# Changing a Nanobody at the Face of a DinB-like Domain

Target, a DinB-like domain-containing protein from Bacteria (possibly one domain of it): MTQRQADEFLFRIDQLTVDHKPSFGKMNVHQMVCHCTDFFRMAKGTKKAKEYGVVNQDTIKSLAKAGKPTPTPKGFGQVEGDGTKPTDFEKDRGILKDSLLEFSKLPIDFDFAPHPYFGEMKYSAWTSLAAYHMNHHLEQFNV

Starting binder, a nanobody of 113 residues: QVQLQESGGGLVQAGGSLRLSCAASGNTSSIQVMGWYRQAPGKEREFVAAIFRDGATMYADSVKGRFTISRDNAKNTVYLQMNSLKPEDTAVYYCASELGEYWGQGTQVTVSS

Computed backbone of the complex, before any changes:
Amino acid sequence: MTQRQADEFLFRIDQLTVDHKPSFGKMNVHQMVCHCTDFFRMAKGTKKAKEYGVVNQDTIKSLAKAGKPTPTPKGFGQVEGDGTKPTDFEKDRGILKDSLLEFSKLPIDFDFAPHPYFGEMKYSAWTSLAAYHMNHHLEQFNV
Amino acid sequence: QVQLQESGGGLVQAGGSLRLSCAASGNTSSIQVMGWYRQAPGKEREFVAAIFRDGATMYADSVKGRFTISRDNAKNTVYLQMNSLKPEDTAVYYCASELGEYWGQGTQVTVSS
């Protein structure tokens, strides 16, 4: 993830309000903020999925119906699952911004955790997936 | 807006190789990621491999080291080189873009023992 990409995402995150409504999916904006923060925790291995490898049929069907999302591993689901729960919107948005900024500064040889769905990935795959995931959810809330 | 067409499926003996192709047409400038999924009889559809516009790749653990995804940017085509094929690789292989927003019709791969 380039510094320019990170700065653009930080700006878009700042446009979020607690009243934003999704164009698709079941998450509210606060749940989406926590969900995106958990992505960065997953990448560093500070929050772990319960299942690795093949994604179950329900996750694949949700991908097909929504048309866009990276599958949510079990243990990270906001509507159903063990995703980090919303607390205070301004605080949780700040944590997301800090997590994104920290991720953007990780060295190229950082020892990433395995992705529960996609397996072991190197710096380039993690950064491309992170940019895709962040953009997907920001578009979900029209920012 | 995006149309995907697979080719290259067929029958192969265990230990053999196949190369799948997926050509994208339509609004291809919007495509950020292309990849492959597969569905064996009686099984759920599963992720196989993906490639991002910048060349980054992802592989399911079950195929890592045996399958290689690549992209020809000029042709808007992705390839899946499948080596050391096993009977467990028998499935319909689907090309997808944007992690499942658009799907091809599928191509059958059959690995005989």
């Amino acid at each position: 993830m380039t510094q320019r990409q990170a700065d653009e995402f930080l700006f878009r995150i700042d446009q979020l309000t607690v009243d934003h409504k999704p164009s698709f999916g079941k998450m509210n904006v606060h749940q989406m903020v926590c969900h995106c923060t958990d992505f960065f925790r997953m990448a560093k291995g500070t929050k772990k999925a319960k299942e690795y490898g093949v994604v179950n049929q329900d996750t694949i069907k949700s991908l097909a119906k929504a048309g866009k999302p990276t599958p949510t591993p079990k243990g990270f689901g906001q509507v159903e699952g063990d995703g980090t729960k919303p607390t205070d919107f301004e605080k949780d948005r700040g944590i997301l911004k800090d997590s994104l900024l920290e991720f953007s500064k990780l060295p190229i040889d950082f020892d990433f955790a395995p992705h529960p769905y996609f397996g072991e990935m190197k710096y380039s795959a993690w950064t491309s997936l992170a940019a895709y995931h962040m953009n997907h959810h920001l578009e979900q809330f029209n920012v | 807006q995006v149309q995907l067409q697979e080719s290259g499926g067929g029958l192969v003996q265990a230990g053999g190789s196949l190369r799948l192709s997926c050509a994208a047409s339509g609004n291809t400038s919007s495509i950020q990621v292309m990849g492959w999924y597969r569905q064996a009889p009686g099984k759920e559809r599963e992720f196989v491999a993906a490639i991002f516009r910048d060349g980054a790749t992802m592989y399911a653990d079950s195929v890592k080291g045996r399958f290689t995804i690549s992209r020809d940017n000029a042709k808007n085509t992705v390839y899946l080189q499948m080596n050391s094929l096993k009977p467990e690789d028998t499935a319909v292989y689907y090309c997808a873009s944007e992690l499942g927003e658009y799907w091809g019709q599928g191509t059958q791969v059959t690995v005989s023992s």

Residues are numbered sequentially along each chain, not by an antibody scheme. Structures and binding outcomes alike are computed predictions, and no experiment stands behind them.

In the starting model, the nanobody sits against a helix and a neighboring loop of the target. The helix offers S124, S128, L129 and Y132, and the loop offers Y117, F118, E120 and M121. Y132 is the busiest spot: the binder's Q32 and V33 (CDR1), F52 (CDR2) and L99 (CDR3) all rest on it, and the backbone of E98 (CDR3) hydrogen-bonds to it. F52 also covers S128 and L129. D54 hydrogen-bonds to S128, A56 sits on S124, and M58 lies against F118 and M121, all three from CDR2. From the framework, F47 meets Y117 and F118, R45 meets I60 on another helix, and the K64 side chain hydrogen-bonds to the backbone of E120.

Each mutant below is compared with the baseline, the best design so far. The starting design is the first baseline.

## 1. E98→P

What happens when E98, in CDR3, becomes proline?

Result: The change is predicted to diminish binding, so the baseline stays as it was. In the baseline, the backbone of E98 hydrogen-bonds to the target's Y132. The mutant's model does not settle into a trustworthy position, so no new contacts can be read. A likely reason is that proline stiffens the backbone at the very residue whose backbone makes the contact.

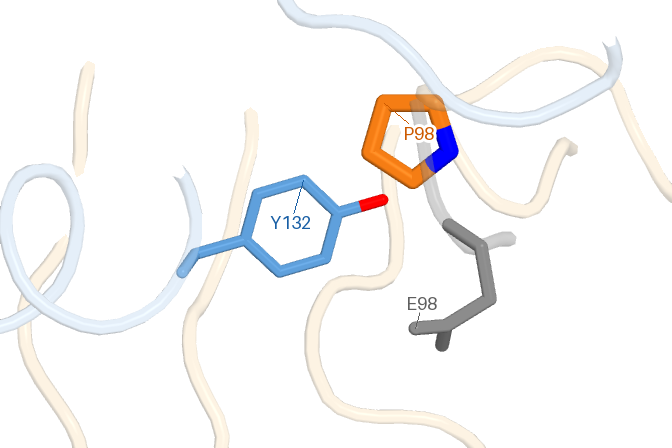
E98→P beside the target's Y132, with the old side chain in gray, the new one in orange, the target in blue, and the mutant laid onto the earlier design's pose. The close-ups each come from a single predicted structure, whose polar contacts are dashed; the discussion ignores those that don't recur across predictions.

## 2. F52→Q

Can glutamine stand in for F52, the CDR2 phenylalanine?

Result: The predicted effect is negative, and the baseline is kept. F52 covers the target's S128, L129 and Y132, while the model with Q52 gives no reliable placement. Glutamine is polar and not aromatic, so it probably makes a poorer partner for L129 and Y132.

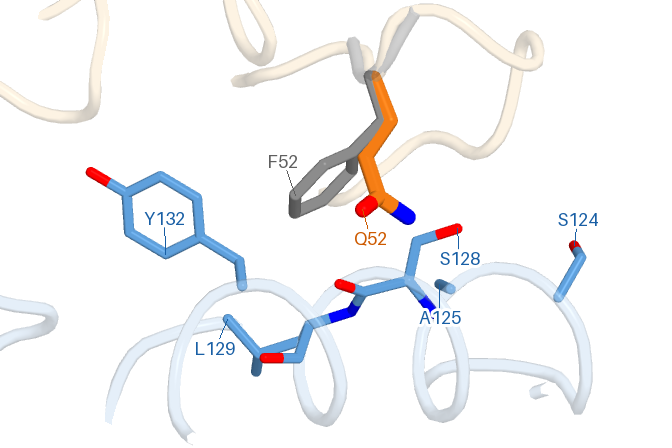
F52→Q near the target's S124, A125, S128, L129 and Y132, with the mutant laid onto the earlier design's pose.

## 3. T57→N + E101→D

What do two modest swaps do together, one in CDR2 (T57→N) and one in CDR3 (E101→D)?

Result: Binding is predicted to diminish with this pair, and neither change is carried forward. T57 only grazes the target's A125, and E101 only grazes G67 and K68. The mutant's pose is too uncertain to show what replaces those touches. Such light contacts do not explain the loss, and the pair cannot say which change matters.

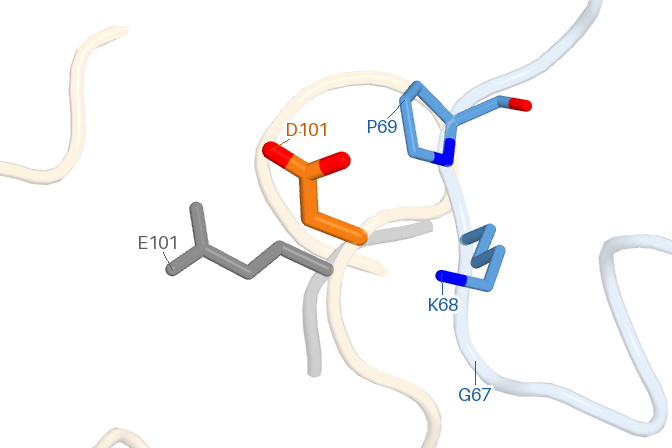
E101→D near the target's G67, K68 and P69.

## 4. M58→F

Does an aromatic ring suit position 58, in CDR2?

Result: The predicted effect is negative, so M58 stays in the baseline. M58 rests on the target's F118 and M121, a greasy patch that might seem to welcome phenylalanine. Yet the model finds no dependable position for the mutant. Perhaps the stiffer ring fits this spot less well than methionine's flexible chain.

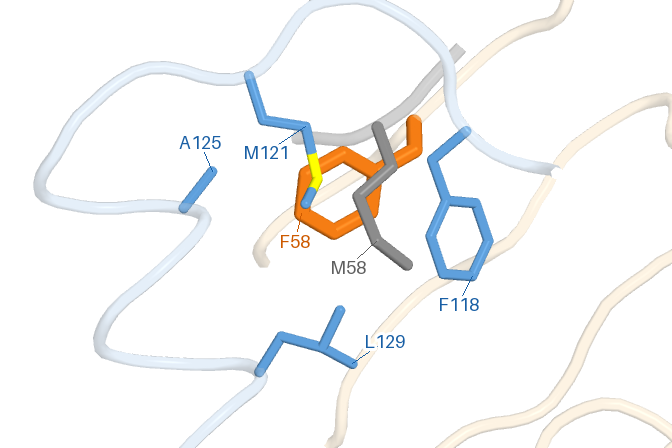
M58→F near the target's F118, M121, A125 and L129, with the mutant laid onto the earlier design's pose.

## 5. T57→W

What if T57, at the edge of CDR2, becomes tryptophan?

Result: This change is predicted to boost binding, and W57 joins the baseline. T57 merely brushes the target's A125, whereas W57 lies against K122, and the whole pose shifts somewhat. The gain may come from the large aromatic surface, which can sit favorably against a positively charged lysine.

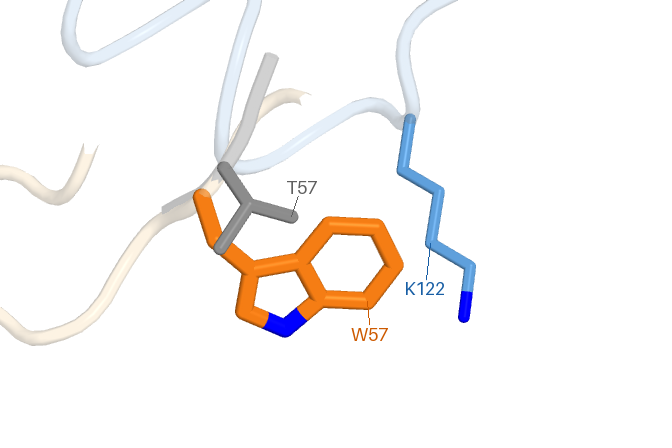
T57→W beside the target's K122.

## 6. Y59→V + E101→A

How does the baseline respond when Y59 (CDR2) and E101 (CDR3) both become smaller and less polar?

Result: The predicted effect is positive, and both changes enter the baseline. Y59 touches the target's F118 lightly, and V59 touches F118 and E120 just as lightly. E101 brushes A64 and G67, while A101 has no steady contact. Elsewhere, the binder's D61 side chain gains a hydrogen bond to the backbone of E120, which may be part of the gain. The two changes' shares cannot be separated.

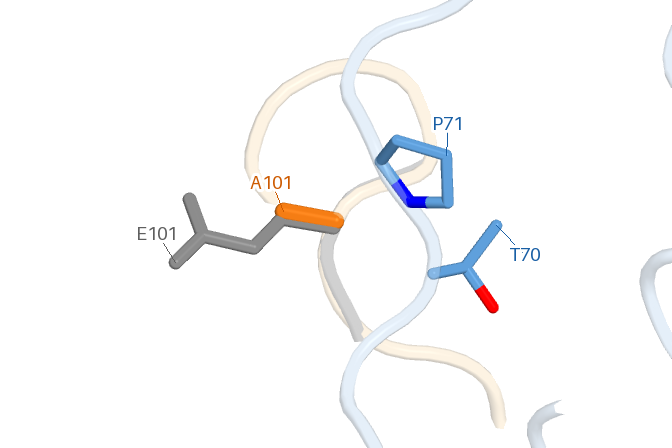
E101→A near the target's T70 and P71, with the old binder laid onto the new pose.

## 7. A56→V

Is there room for a slightly larger side chain at A56, in CDR2?

Result: Binding is predicted to diminish strongly, and A56 remains. In the baseline, this small alanine sits directly on the target's S124. With V56, the model no longer offers a credible pose. Valine's extra bulk probably crowds a close contact.

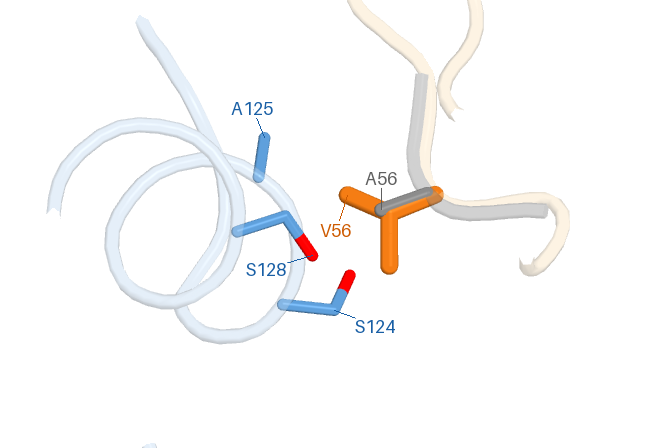
A56→V near the target's S124, A125 and S128, with the mutant laid onto the earlier design's pose.

## 8. V33→A

What does trimming V33, in CDR1, do?

Result: The predicted effect is strongly negative, and the baseline is unchanged. V33 rests on the target's Y132, and the mutant's pose cannot be trusted enough to show what A33 does. Alanine is smaller, so it likely leaves less hydrophobic surface against the tyrosine.

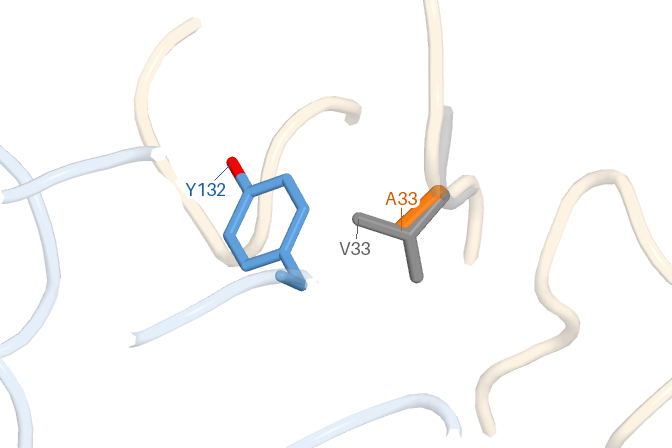
V33→A beside the target's Y132, with the mutant laid onto the earlier design's pose.

## 9. L99→F

Would phenylalanine serve better or worse than leucine at position 99, in CDR3?

Result: The mutant is predicted to boost binding, and F99 becomes part of the baseline. L99 touches the target's F76, F118 and Y132. F99 keeps F118 and Y132, gives up F76 and picks up L129. A larger, aromatic side chain plausibly suits this cluster of hydrophobic and aromatic residues.

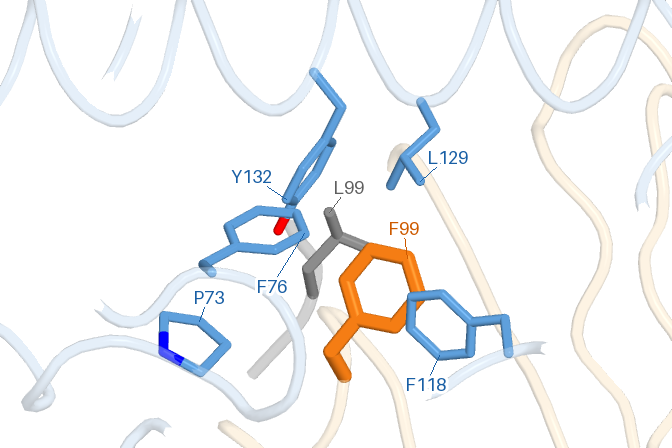
L99→F near the target's P73, F76, F118, L129 and Y132.

## 10. F52→V + A101→G

Can position 52 (CDR2) take a smaller hydrophobic residue, valine, while A101 (CDR3) becomes glycine?

Result: Together, these changes are predicted to diminish binding greatly, and neither is kept. F52 covers the target's S128, L129 and Y132, while A101 only grazes A64. The model gives the mutant no firm pose. Loss of the phenylalanine's broad surface is a reasonable suspect, but this pair does not isolate it.

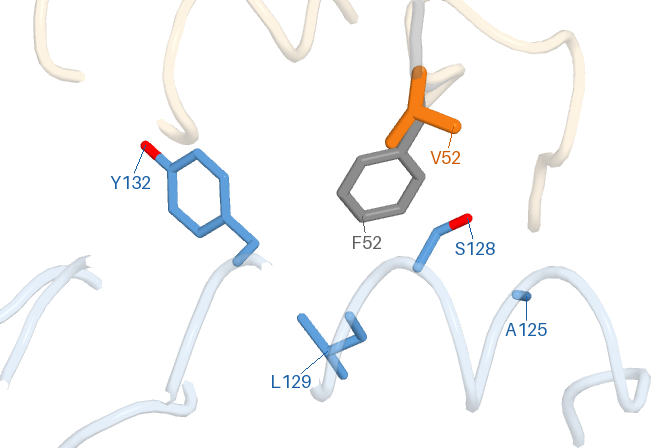
F52→V near the target's A125, S128, L129 and Y132, with the mutant laid onto the earlier design's pose.

## 11. D54→L + F99→Q

What follows when D54 (CDR2) turns hydrophobic and F99 (CDR3) turns polar?

Result: The predicted effect is strongly negative, so the baseline keeps D54 and F99. D54 hydrogen-bonds to the target's S128, and F99 rests on F118, L129 and Y132. No convincing pose emerges for the mutant. Each change mismatches its surroundings, since leucine's side chain cannot hydrogen-bond and glutamine is a polar partner for a greasy patch. Either or both could be responsible.

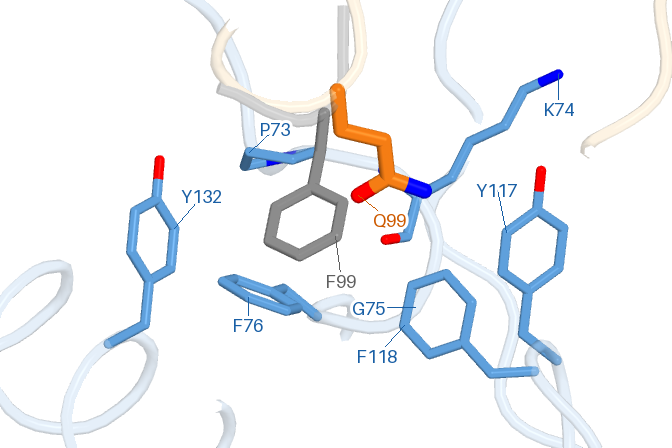
F99→Q near the target's P73, K74, G75, F76, Y117, F118 and Y132, with the mutant laid onto the earlier design's pose.

## 12. G100→R

Can G100, in CDR3, carry a long, charged side chain?

Result: Arginine here is predicted to diminish binding by a wide margin, and G100 stays. The glycine only skims the target's I60, and the mutant's model is too unsure to reveal new contacts. The likeliest problem is the sudden bulk and charge where there was no side chain at all.

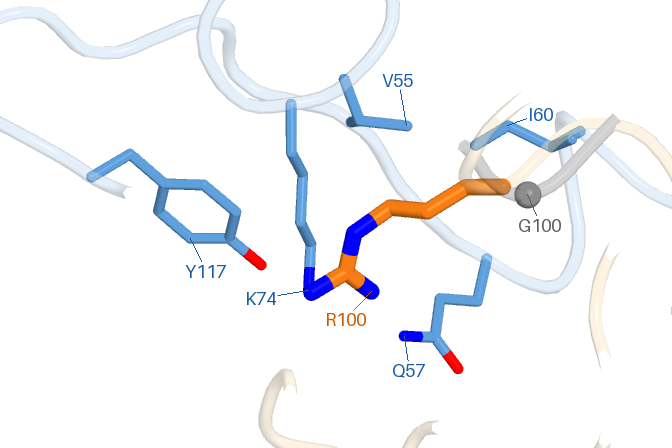
G100→R near the target's V55, Q57, I60, K74 and Y117, with the mutant laid onto the earlier design's pose.

## 13. F52→Q

The same change appeared in the second trial. What does it do now that the baseline carries W57, V59, F99 and A101?

Result: The predicted effect is again negative, and this time it is large. The baseline is untouched. F52 still covers the target's S128, L129 and Y132, and Q52 again leaves the model without a sure pose. The same mismatch of polarity is the natural inference.

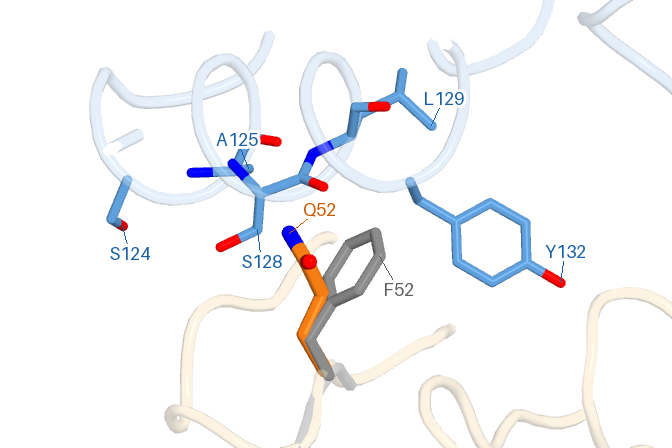
F52→Q near the target's S124, A125, S128, L129 and Y132, with the mutant laid onto the earlier design's pose.

## 14. A56→F

What does a large aromatic residue do at position 56, in CDR2?

Result: It is predicted to diminish binding severely, and alanine stays in the baseline. A56 sits on the target's S124. F56 instead reaches S128, L129 and Y132, the patch that F52 covers in the baseline, and the binder adopts a different pose. The ring is probably too big for the old arrangement, and its new contacts do not make up for the change.

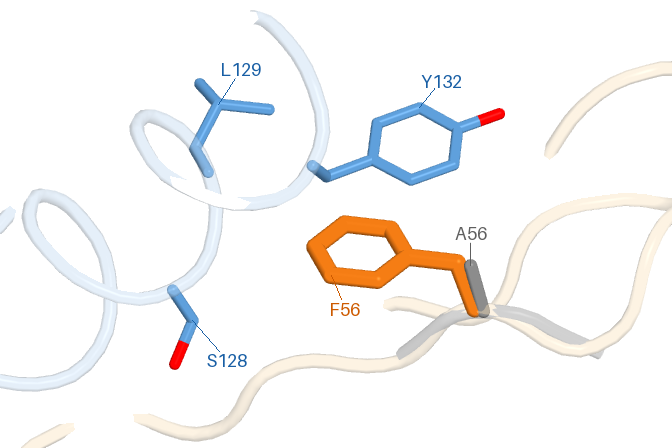
A56→F near the target's S128, L129 and Y132, with the old binder laid onto the new pose.

## 15. V59→S

Does it matter whether position 59, in CDR2, is greasy or polar?

Result: Predicted binding is about the same, and the baseline keeps V59. V59 only grazes the target's F118, and S59 grazes F118 and E120. The binder's K64 also comes to rest on E120, with no clear benefit. A side chain so lightly engaged probably has little influence.

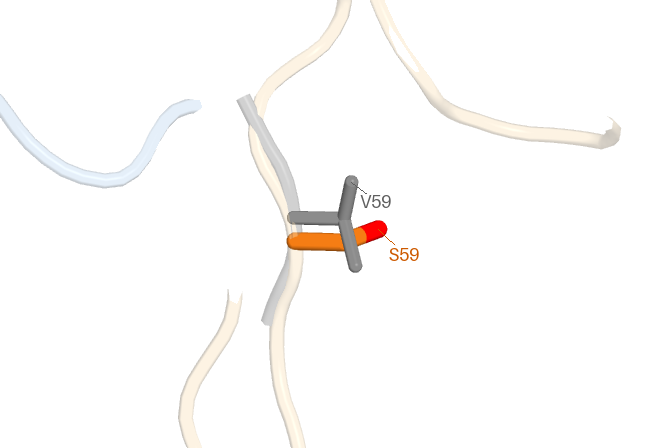
V59→S, with no target residue close enough to be drawn.

## 16. D54→N + F99→L

What if D54 (CDR2) loses its charge while F99 (CDR3) returns to leucine?

Result: This pair is predicted to diminish binding sharply, and the baseline stands. N54 keeps the hydrogen bond to the target's S128. L99 still touches F118 and Y132 but loses L129, and its backbone now hydrogen-bonds to T70. The smaller, non-aromatic side chain may account for some of the loss, but the contacts do not explain its size, and the share due to N54 is unknown.

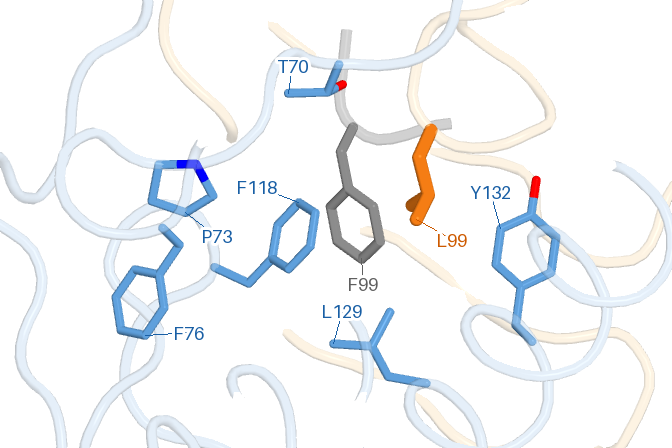
F99→L near the target's T70, P73, F76, F118, L129 and Y132.

## The final design

The best design is the baseline left after the last trial: QVQLQESGGGLVQAGGSLRLSCAASGNTSSIQVMGWYRQAPGKEREFVAAIFRDGAWMVADSVKGRFTISRDNAKNTVYLQMNSLKPEDTAVYYCASEFGAYWGQGTQVTVSS

It differs from the start by T57→W, Y59→V, L99→F and E101→A, and its binding is predicted to be far better. The model of its interface is confident. Y132 remains the center, met by Q32, V33, F52, E98 and F99, while W57 adds contact with K122.

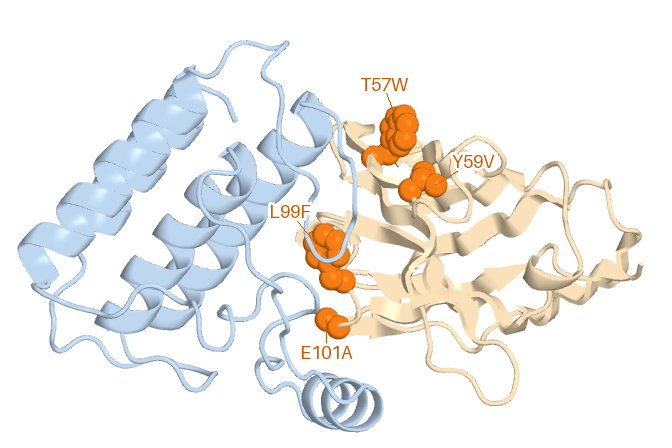
The whole final complex, with the target in pale blue, the binder in pale orange, and the side chains that differ from the start as orange spheres.

## What this target wants from a binder

The predictions favor a broad hydrophobic and aromatic contact with the target's L129 and Y132, extending to F118. Position 52 carries much of it and favors phenylalanine: glutamine fails there on two baselines, and valine fails in a pair. Position 99 favors phenylalanine over leucine when tested alone; the paired trials agree but prove less. Position 33 favors valine over the smaller alanine, and position 58 favors methionine over phenylalanine.

Size matters as much as greasiness. Position 56, against S124, favors alanine, with both valine and phenylalanine predicted to be far worse. Position 100 favors glycine over arginine. Position 57, by contrast, has room for tryptophan beside K122.

Polar contacts frame this patch. D54 hydrogen-bonds to S128 and is best kept, though both of its replacements were tried alongside changes at F99. At position 98, proline is best avoided, since the backbone there contacts Y132. K64 also hydrogen-bonds to the backbone of E120, but it was never changed, so its importance is untested.

Position 59 seems forgiving, with valine and serine about equal. Alanine at 101 arrived together with V59, so its own value remains open. Overall, the predictions favor filling the patch around Y132 with well-fitted hydrophobic side chains, keeping the tight spots small, and avoiding polar replacements at its center.